# Designing a minibinder against a Thermoplasma DUF302 protein

A helical phenylalanine sits at the heart of this site on a DUF302 domain-containing protein from Thermoplasma. Tyrosines and aliphatic residues extend the hydrophobic surface beside it, while its helix carries a pair of glutamates at one end and a lysine at the other. All structures and binding outcomes here are computed rather than measured.

Target sequence: MSQYSNMYKFEIDIQGNLEEVYGRIFSVLKQAGYIILSYVDVAEILQRTMQKKIDPLYILNICKPAAANEFISESYETSMFIPCKLVLHQMGENTRVSLQLISPQIETFTDLSTDVAKKYENEIVDILKKM

Starting binder sequence: HKSGMSAEELLQFAKDLLENVKENGGISKQTFINHALIIVRIMRRKFGIEEVSEEDVAKLYGKSIEAIKEFIERLVELLEEYIKKQ

Computed backbone of the complex, before any changes:
Amino acid sequence: MSQYSNMYKFEIDIQGNLEEVYGRIFSVLKQAGYIILSYVDVAEILQRTMQKKIDPLYILNICKPAAANEFISESYETSMFIPCKLVLHQMGENTRVSLQLISPQIETFTDLSTDVAKKYENEIVDILKKM
Amino acid sequence: HKSGMSAEELLQFAKDLLENVKENGGISKQTFINHALIIVRIMRRKFGIEEVSEEDVAKLYGKSIEAIKEFIERLVELLEEYIKKQ
């Protein structure tokens, strides 16, 4: 079994509640040129719309403009796979951080090279491991 | 190593957000307001900084980018004052 990866995700647990881990991720990603374009507060949506209580869960869309340029320059088809998705889920005293790996999707469903995807996925994985 | 976010880390988050607002490239006002909400929640819940509230953040809806920037600058100032007194 791989240390932190499988076919569709890289996953790591980081100590702290979701909002605090979010703030740390915001800053370390910014230092590497990544911008959090948006997040969806799933727990709030479920609470507001159907009074369902779940543990905190954020779905983030993150973007490094240089990476987006490489992806789109190679093929507009890559717009189906970017911006990169990062999921934060409260797991007791830890926050589970899950990065979507798009390179397997590119390999499976297109004729495009996975080189660009693997390059940026590996960069983000390295950032997360150092937290 | 340390358990949970420090006030200095929260200050860094606020400063980084402020820098993103100043650059303002392709990011909506709503996104900046949503990020500020997270900062205010941590300020209140973890550090007891009650000079700002979620209601203050809600008042930013429909305001100019300059008003949002000024609010985030206030968050930075409040955090700096808090840290100085520790």
């Amino acid at each position: 079994m791989s240390q932190y990866s499988n076919m569709y995700k890289f996953e790591i647990d980081i100590q702290g509640n979701l909002e605090e881990v979010y703030g740390r991720i915001f800053s370390v990603l910014k230092q590497a040129g990544y911008i959090i374009l948006s997040y969806v507060d799933v727990a709030e949506i479920l609470q507001r719309t159907m009074q369902k209580k779940i543990d905190p869960l954020y779905i983030l869309n993150i973007c490094k403009p240089a990476a987006a340029n490489e992806f789109i320059s190679e093929s507009y088809e890559t717009s189906m796979f970017i911006p990169c998705k990062l999921v934060l889920h409260q797991m007791g005293e830890n926050t589970r951080v899950s990065l979507q790996l798009i390179s397997p999707q590119i390999e499976t469903f297109t004729d495009l090279s996975t080189d660009v995807a693997k390059k940026y996925e590996n960069e983000i994985v390295d950032i997360l491991k150092k937290m | 190593h340390k358990s949970g976010m420090s006030a200095e880390e929260l200050l860094q988050f606020a400063k980084d957000l402020l820098e993103n607002v100043k650059e303002n490239g392709g990011i909506s006002k709503q996104t900046f307001i949503n990020h500020a909400l997270i900062i205010v929640r941590i300020m209140r819940r973890k550090f007891g900084i009650e000079e700002v509230s979620e209601e203050d953040v809600a008042k930013l809806y429909g305001k100019s980018i300059e008003a949002i920037k000024e609010f985030i600058e206030r968050l930075v100032e409040l955090l700096e004052e808090y840290i100085k007194k520790q």

The 86-residue binder lays helix 1 across that phenylalanine, target Phe26, while its helix 2 runs from the target's strand residues to target Glu19 and Glu20. Every substitution is in the binder, and each trial is compared with the baseline, the best design so far.

## Trial 1: p.Asn20Arg and p.Arg41Lys

Computationally, the binder carrying p.Asn20Arg and p.Arg41Lys binds comparably to the baseline, which stays unchanged. In helix 1, Arg20 still touches target Lys30 and adds a hydrogen bond to the backbone of target Tyr34, without evident benefit. In helix 2, Lys41 preserves the salt bridge to target Glu19.

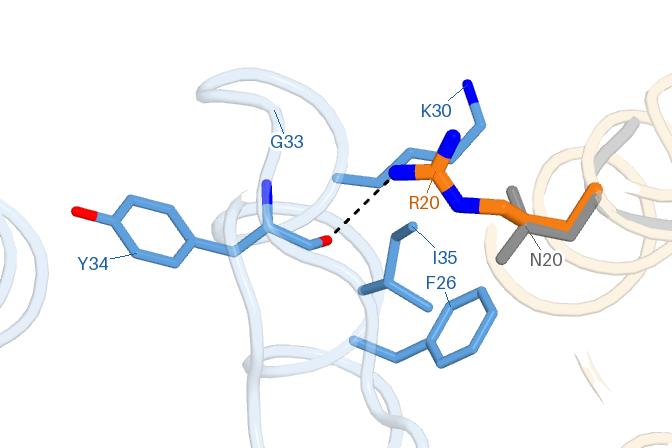
p.Asn20Arg (old side chain gray, new orange) is shown with target Phe26, Lys30 and Tyr34 (blue). Only one of the repeated predictions is pictured each time, with dashes for its possible hydrogen bonds; the text follows the consensus of the predictions, so the two can differ.

## Trial 2: p.Met5Asp and p.Glu19Ile

Checked in silico, p.Met5Asp with p.Glu19Ile looks like a large downgrade. Binder loop residue Met5 rests against target Glu20 and Gly23, whereas Asp5 holds no lasting contact, perhaps repelled by the glutamate. In helix 1, Ile19 still meets target Lys30 but cannot form the old salt bridge. Either loss could matter.

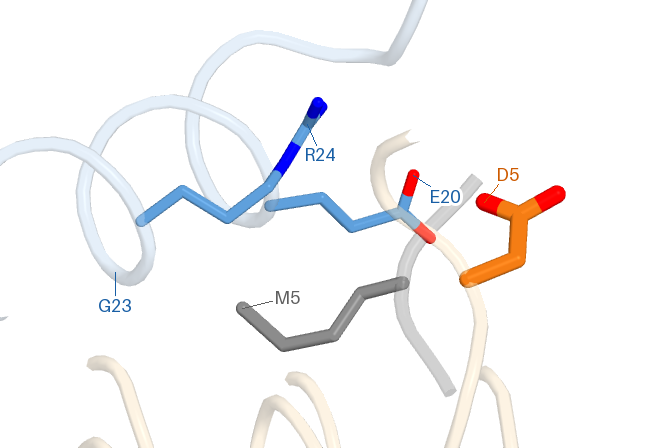
p.Met5Asp is shown with target Glu20, Gly23 and Arg24.

## Trial 3: p.Glu9Lys and p.Asn20Asp

Here is what p.Glu9Lys and p.Asn20Asp do to this binder: they lower predicted affinity. In helix 1, Asp20 gains a salt bridge to target Lys30, but Lys9 replaces the bridge to target Arg24 with like charges close together. The backbone of binder Met5 also loses its hydrogen bond to target Glu20. The charge reversal plausibly outweighs the gain.

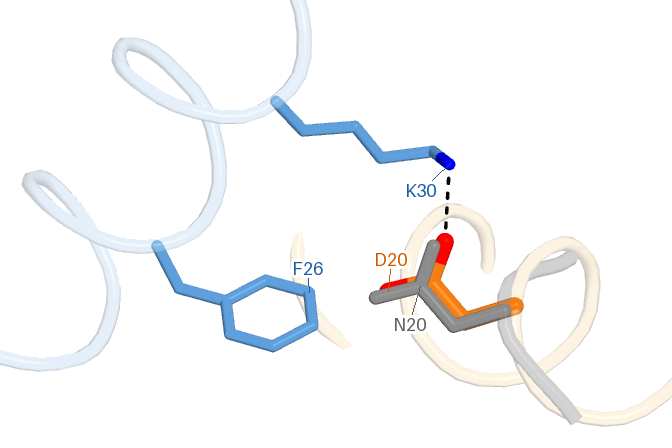
p.Asn20Asp is shown with target Phe26 and Lys30.

## Trial 4: p.Glu9Asn and p.Leu17Phe

Predicted affinity following p.Glu9Asn and p.Leu17Phe turns out much lower. Binder Asn9 only grazes target Arg24, forfeiting the salt bridge, while the bulkier Phe17 in helix 1 still meets target Phe26. Contacts with target Ile35 and Leu37 disappear as others form along the target helix, suggesting a shifted fit.

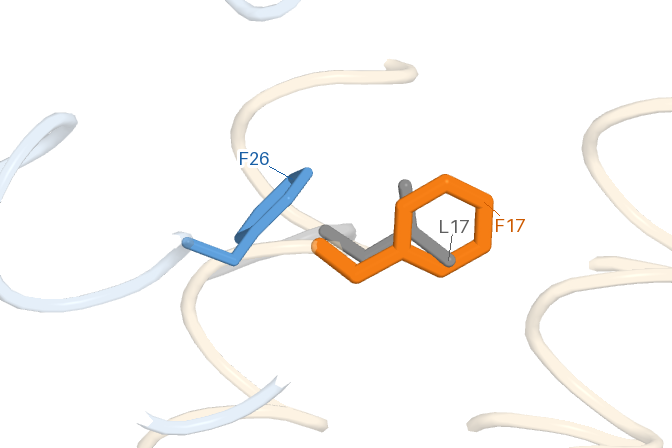
p.Leu17Phe is shown with target Phe26.

## Trial 5: p.Leu17Lys and p.Asn34Trp

Against the target, the form with p.Leu17Lys and p.Asn34Trp is predicted to perform far worse than the baseline. It cannot be placed reliably, so its contacts are unknown. Binder Leu17 normally covers target Phe26, and Asn34 in helix 2 sits against target Tyr39. A buried charge or an oversized ring could each disrupt that fit.

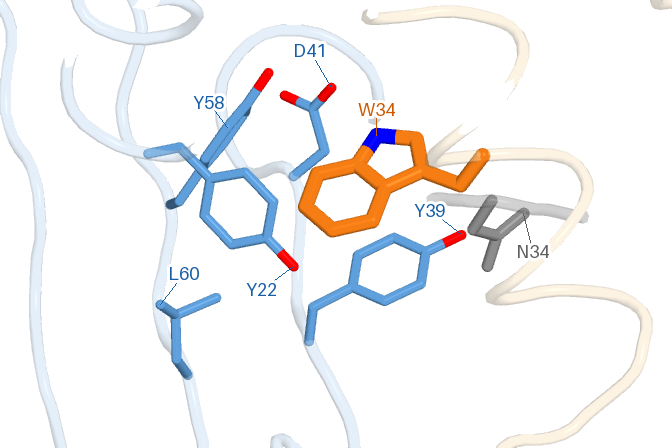
p.Asn34Trp is shown with target Tyr22, Tyr39 and Tyr58.

## Trial 6: p.Asn20Asp and p.Asn24Pro

Computationally, the binder carrying p.Asn20Asp and p.Asn24Pro binds more favorably than the baseline and replaces it. Binder Asp20 turns a simple contact with target Lys30 into a salt bridge, this time with binder Glu9 intact. Loop position 24 has no stable target contact before or after, though proline may stiffen the turn. Neither substitution is isolated, and both carry forward.

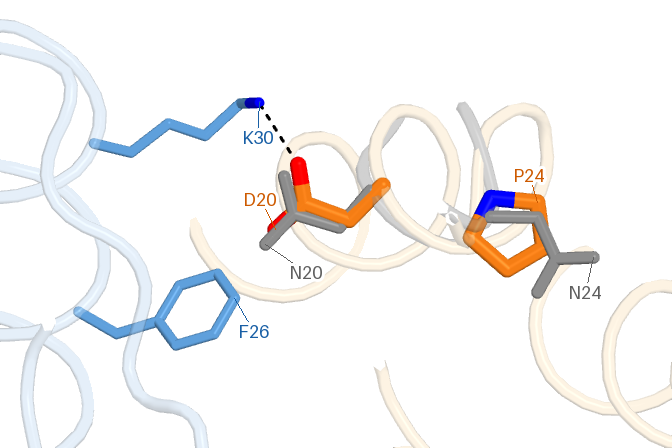
p.Asn20Asp and p.Asn24Pro are shown with target Phe26 and Lys30.

## Trial 7: p.Glu19Asp and p.Ile42Val

Checked in silico, p.Glu19Asp with p.Ile42Val looks like a wash, and neither is kept. Binder Asp19 still pairs with target Lys30, and Val42 in helix 2 still touches target Glu19. The shorter side chains seem sufficient, although binder Thr31 loses its packing against target Leu37.

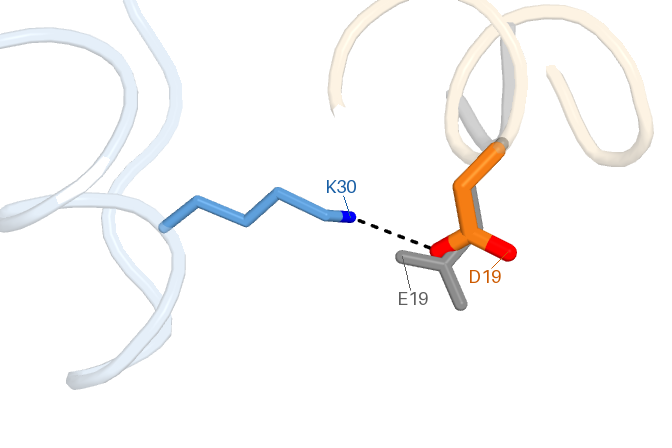
p.Glu19Asp is shown with target Lys30.

## Trial 8: p.Phe13His and p.Thr31Leu

Together, p.Phe13His and p.Thr31Leu sharply lower predicted affinity, and no dependable pose emerges. In the baseline, Phe13 in helix 1 covers target Tyr22, Gly23 and Phe26, while Thr31 in helix 2 hydrogen-bonds to the backbone of target Leu37. Histidine is more polar and leucine lacks a hydroxyl, so either could be responsible.

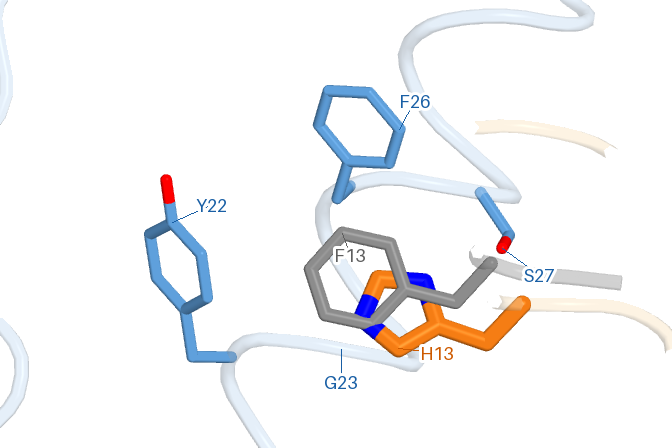
p.Phe13His is shown with target Tyr22, Gly23, Phe26 and Ser27.

## Trial 9: p.Glu19Val and p.Arg41Ser

Modelled affinity following p.Glu19Val and p.Arg41Ser turns out far lower. Binder Val19 still touches target Lys30, and binder Ser41 hydrogen-bonds to target Glu19, but both positions lose their salt bridges. Neutral contacts apparently cannot replace charge pairing at both ends of the site at once.

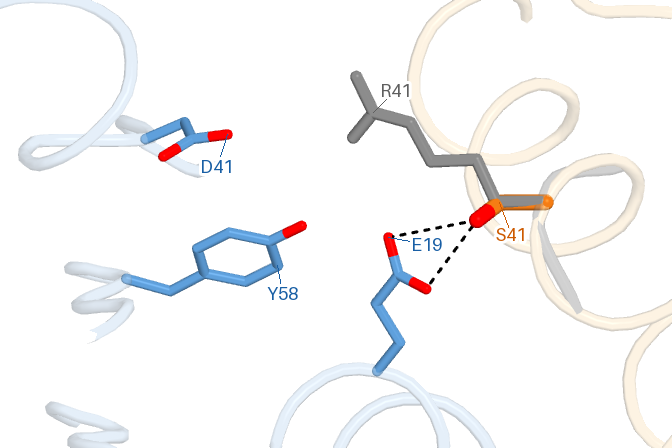
p.Arg41Ser is shown with target Glu19, Asp41 and Tyr58.

## Trial 10: p.Thr31Ala and p.Ile38Val

The form with p.Thr31Ala and p.Ile38Val is expected to perform worse than the baseline. Binder Ala31 loses the hydrogen bond to the backbone of target Leu37 and scarcely reaches that residue. Further along helix 2, Val38 retains contact with target Glu19, Tyr22 and Tyr39 but loses Tyr58. This trial alone cannot separate the effects.

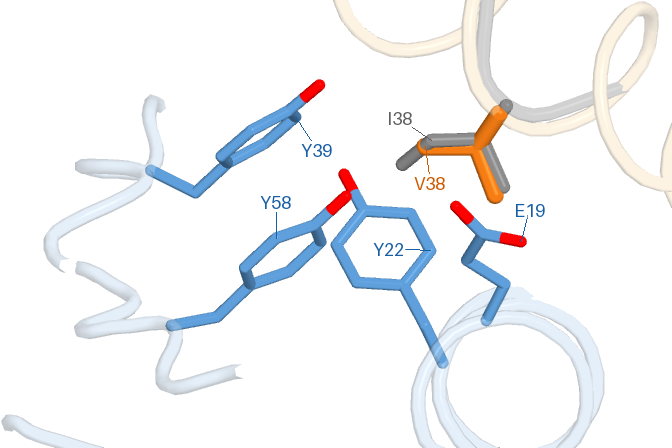
p.Ile38Val is shown with target Glu19, Tyr22, Tyr39 and Tyr58.

## Trial 11: p.Phe13Leu and p.Asp16Asn

Computationally, the binder carrying p.Phe13Leu and p.Asp16Asn binds far less favorably than the baseline, and its placement is uncertain. Leucine removes the flat ring over target Gly23. Asp16 in helix 1 normally hydrogen-bonds to target Ser27 and lies against target Phe26 and Lys30, so losing its charge may also hurt.

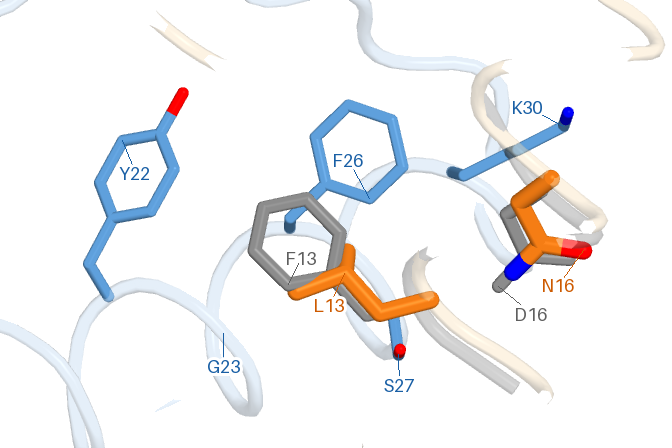
p.Phe13Leu and p.Asp16Asn are shown with target Tyr22, Gly23, Phe26, Ser27 and Lys30.

## Trial 12: p.Arg41Phe and p.Lys46Arg

Checked in silico, p.Arg41Phe with p.Lys46Arg looks like a major downgrade. Binder Phe41 touches target Glu19 without pairing with its charge, and binder Arg45 loses its bridge to that glutamate too. Arg46 in helix 2 keeps the bridge to target Glu20 but not the packing. Leaving target Glu19 without its partners is the likelier cost.

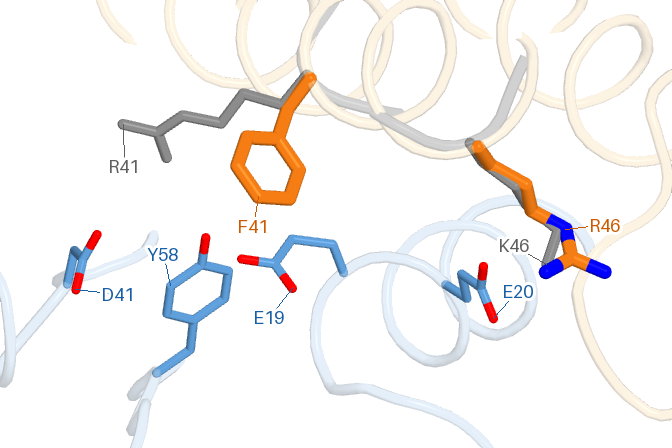
p.Arg41Phe and p.Lys46Arg are shown with target Glu19, Glu20, Asp41 and Tyr58.

## Trial 13: p.Ser3Gly and p.Met5Ile

Here is what p.Ser3Gly and p.Met5Ile do: they raise predicted affinity, and both enter the baseline. In the binder's opening loop, Ile5 touches target Glu20 and Gly23, like methionine, and also reaches target Arg24. Binder Glu9 now nestles against that arginine too. Binder position 3 has no persistent contact either way. Better packing may explain the gain, but glycine could also help the loop settle.

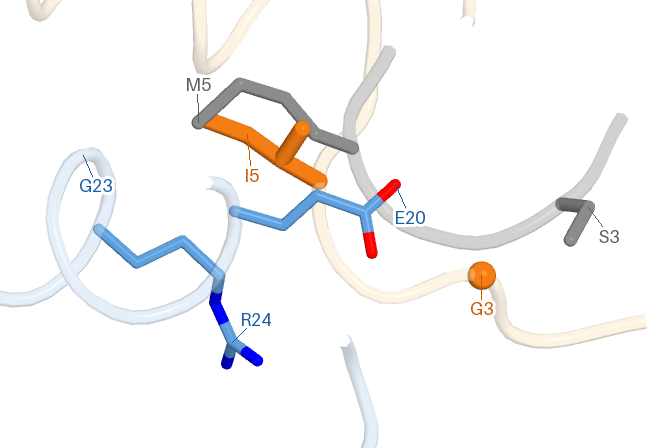
p.Met5Ile and p.Ser3Gly are shown with target Glu20, Gly23 and Arg24.

## Trial 14: p.His1Asn and p.Ile38Val

Predicted affinity following p.His1Asn and p.Ile38Val turns out about unchanged, so the baseline stands. Binder position 1 remains unengaged, and binder Val38 meets target Glu19, Tyr22 and Tyr39, just as isoleucine does in this baseline. That tolerance points toward p.Thr31Ala as the cost in trial 10, although the backgrounds differ.

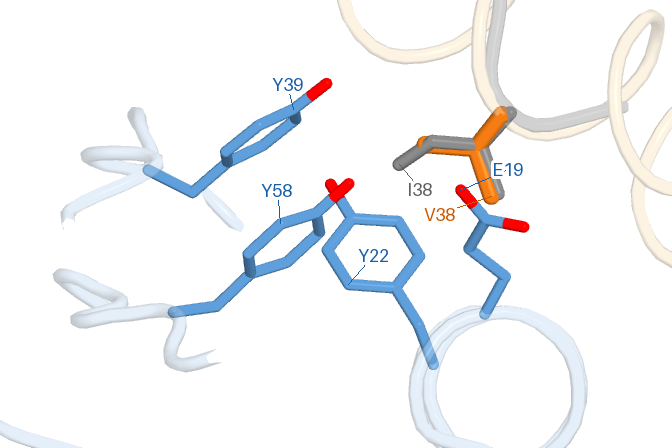
p.Ile38Val is shown with target Glu19, Tyr22, Tyr39 and Tyr58.

## Trial 15: p.Gly4Gln and p.Phe13Tyr

Against the target, the form with p.Gly4Gln and p.Phe13Tyr is predicted to perform far worse than the baseline. In the binder loop, Gln4 loses glycine's backbone hydrogen bond to target Arg24 and merely brushes target Gln15 and Glu20. Binder Tyr13 keeps the ring's contacts, but binder His35 loses hold of target Ile36. Either a reshaped loop or a crowded hydroxyl might be the cause.

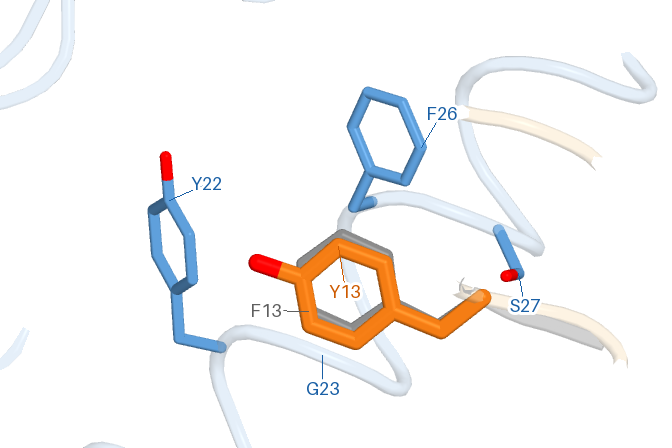
p.Phe13Tyr is shown with target Tyr22, Gly23, Phe26 and Ser27.

## Trial 16: p.His1Asn and p.Lys84Ala

Checked in silico, p.His1Asn with p.Lys84Ala looks like a wash, and neither is kept. The binder's first residue and position 84 in helix 4 have no sustained target contact before or after, which fits the result.

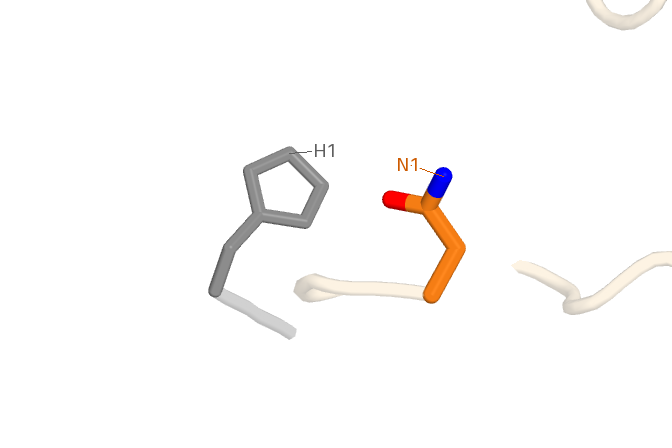
p.His1Asn is shown with the old binder laid onto the new pose and no target residue close enough to draw.

## Trial 17: p.His1Asn and p.Ile42Val

Together, p.His1Asn and p.Ile42Val leave computed affinity about the same, and the baseline holds. Binder Asn1 stays unengaged, and binder Val42 again preserves the contact with target Glu19. A new backbone hydrogen bond between binder Gly4 and target Gln15 brings no clear advantage.

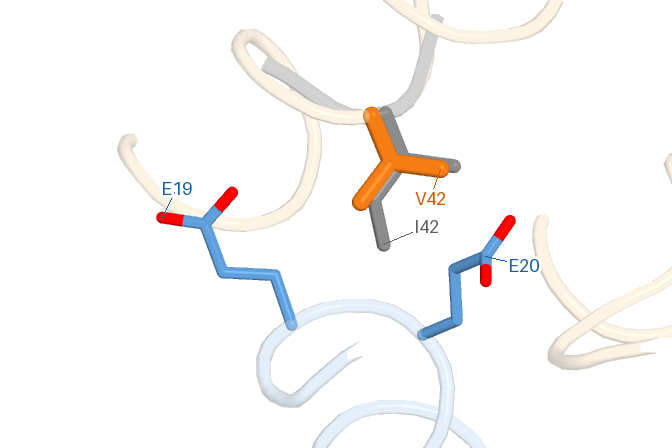
p.Ile42Val is shown with target Glu19 and Glu20.

## Trial 18: p.Glu19Asp and p.Glu70Lys

Modelled affinity following p.Glu19Asp and p.Glu70Lys turns out essentially unchanged, and neither carries forward. Binder Asp19 again keeps the bridge to target Lys30, while position 70 in helix 4 stays outside the interface. Binder Gly4 loses its hydrogen bond to target Arg24, suggesting that this loss alone does not explain trial 15.

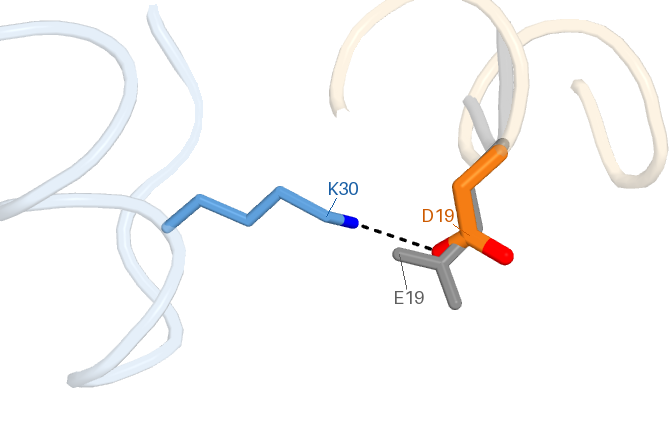
p.Glu19Asp is shown with target Lys30.

## Trial 19: p.Ile5Val and p.Ile38Arg

Computationally, the binder carrying p.Ile5Val and p.Ile38Arg binds much less favorably than the baseline, with no trustworthy pose to inspect. Valine trims the loop side chain that meets target Glu20, Gly23 and Arg24. Arginine seems the greater disturbance: despite nearby target Glu19, it puts a long, charged group where isoleucine fits against target Tyr22 and Tyr39.

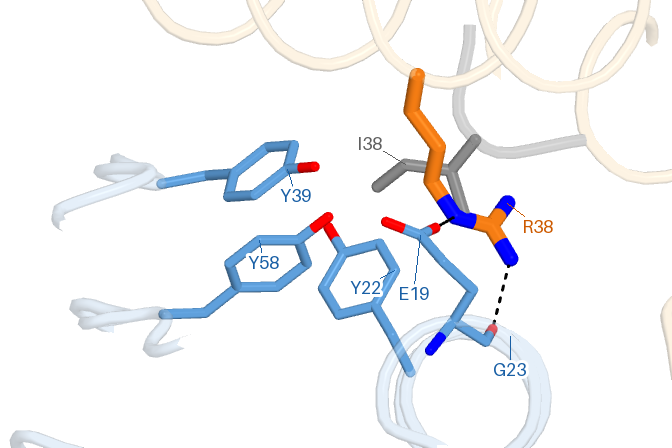
p.Ile38Arg is shown with target Glu19, Tyr22, Gly23, Tyr39 and Tyr58.

## The resulting design: p.Ser3Gly, p.Met5Ile, p.Asn20Asp and p.Asn24Pro

The best design overall comes from trial 13 and includes the substitutions of trial 6. It is predicted to bind better than the start, with a confidently modelled interface.

Final binder sequence: HKGGISAEELLQFAKDLLEDVKEPGGISKQTFINHALIIVRIMRRKFGIEEVSEEDVAKLYGKSIEAIKEFIERLVELLEEYIKKQ

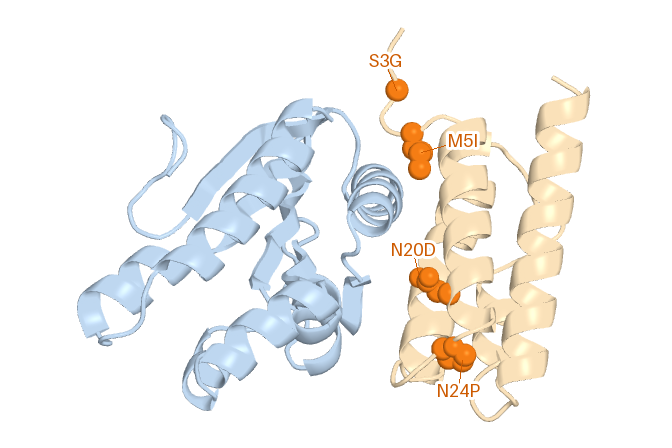
The final complex shows the target in pale blue, the binder in pale orange and the side chains that differ from the start as orange spheres.

## What this target wants from a binder

The predictions favor a hydrophobic center, with binder Phe13 over target Tyr22, Gly23 and Phe26, binder Leu17 beside it, and isoleucine or valine at binder positions 38 and 42. Binder Thr31, Asn34 and His35 supply hydrogen bonds along the target strand. The preferred binder loops combine Gly3, Gly4 and Ile5 with Pro24.

Around that center, they favor complementary charges. Acidic binder residues belong at position 9, facing target Arg24, and at 16, 19 and 20, around target Lys30, with either acid serving at 19. Basic binder residues belong at 41 and 45, facing target Glu19, and at 46, facing target Glu20.

Because the substitutions come in pairs, individual preferences remain inferences. Even so, the predictions argue against replacing binder Phe13, putting charge at binder positions 17 or 38, removing the hydroxyl of binder Thr31, or neutralizing or reversing the charges that pair with the target.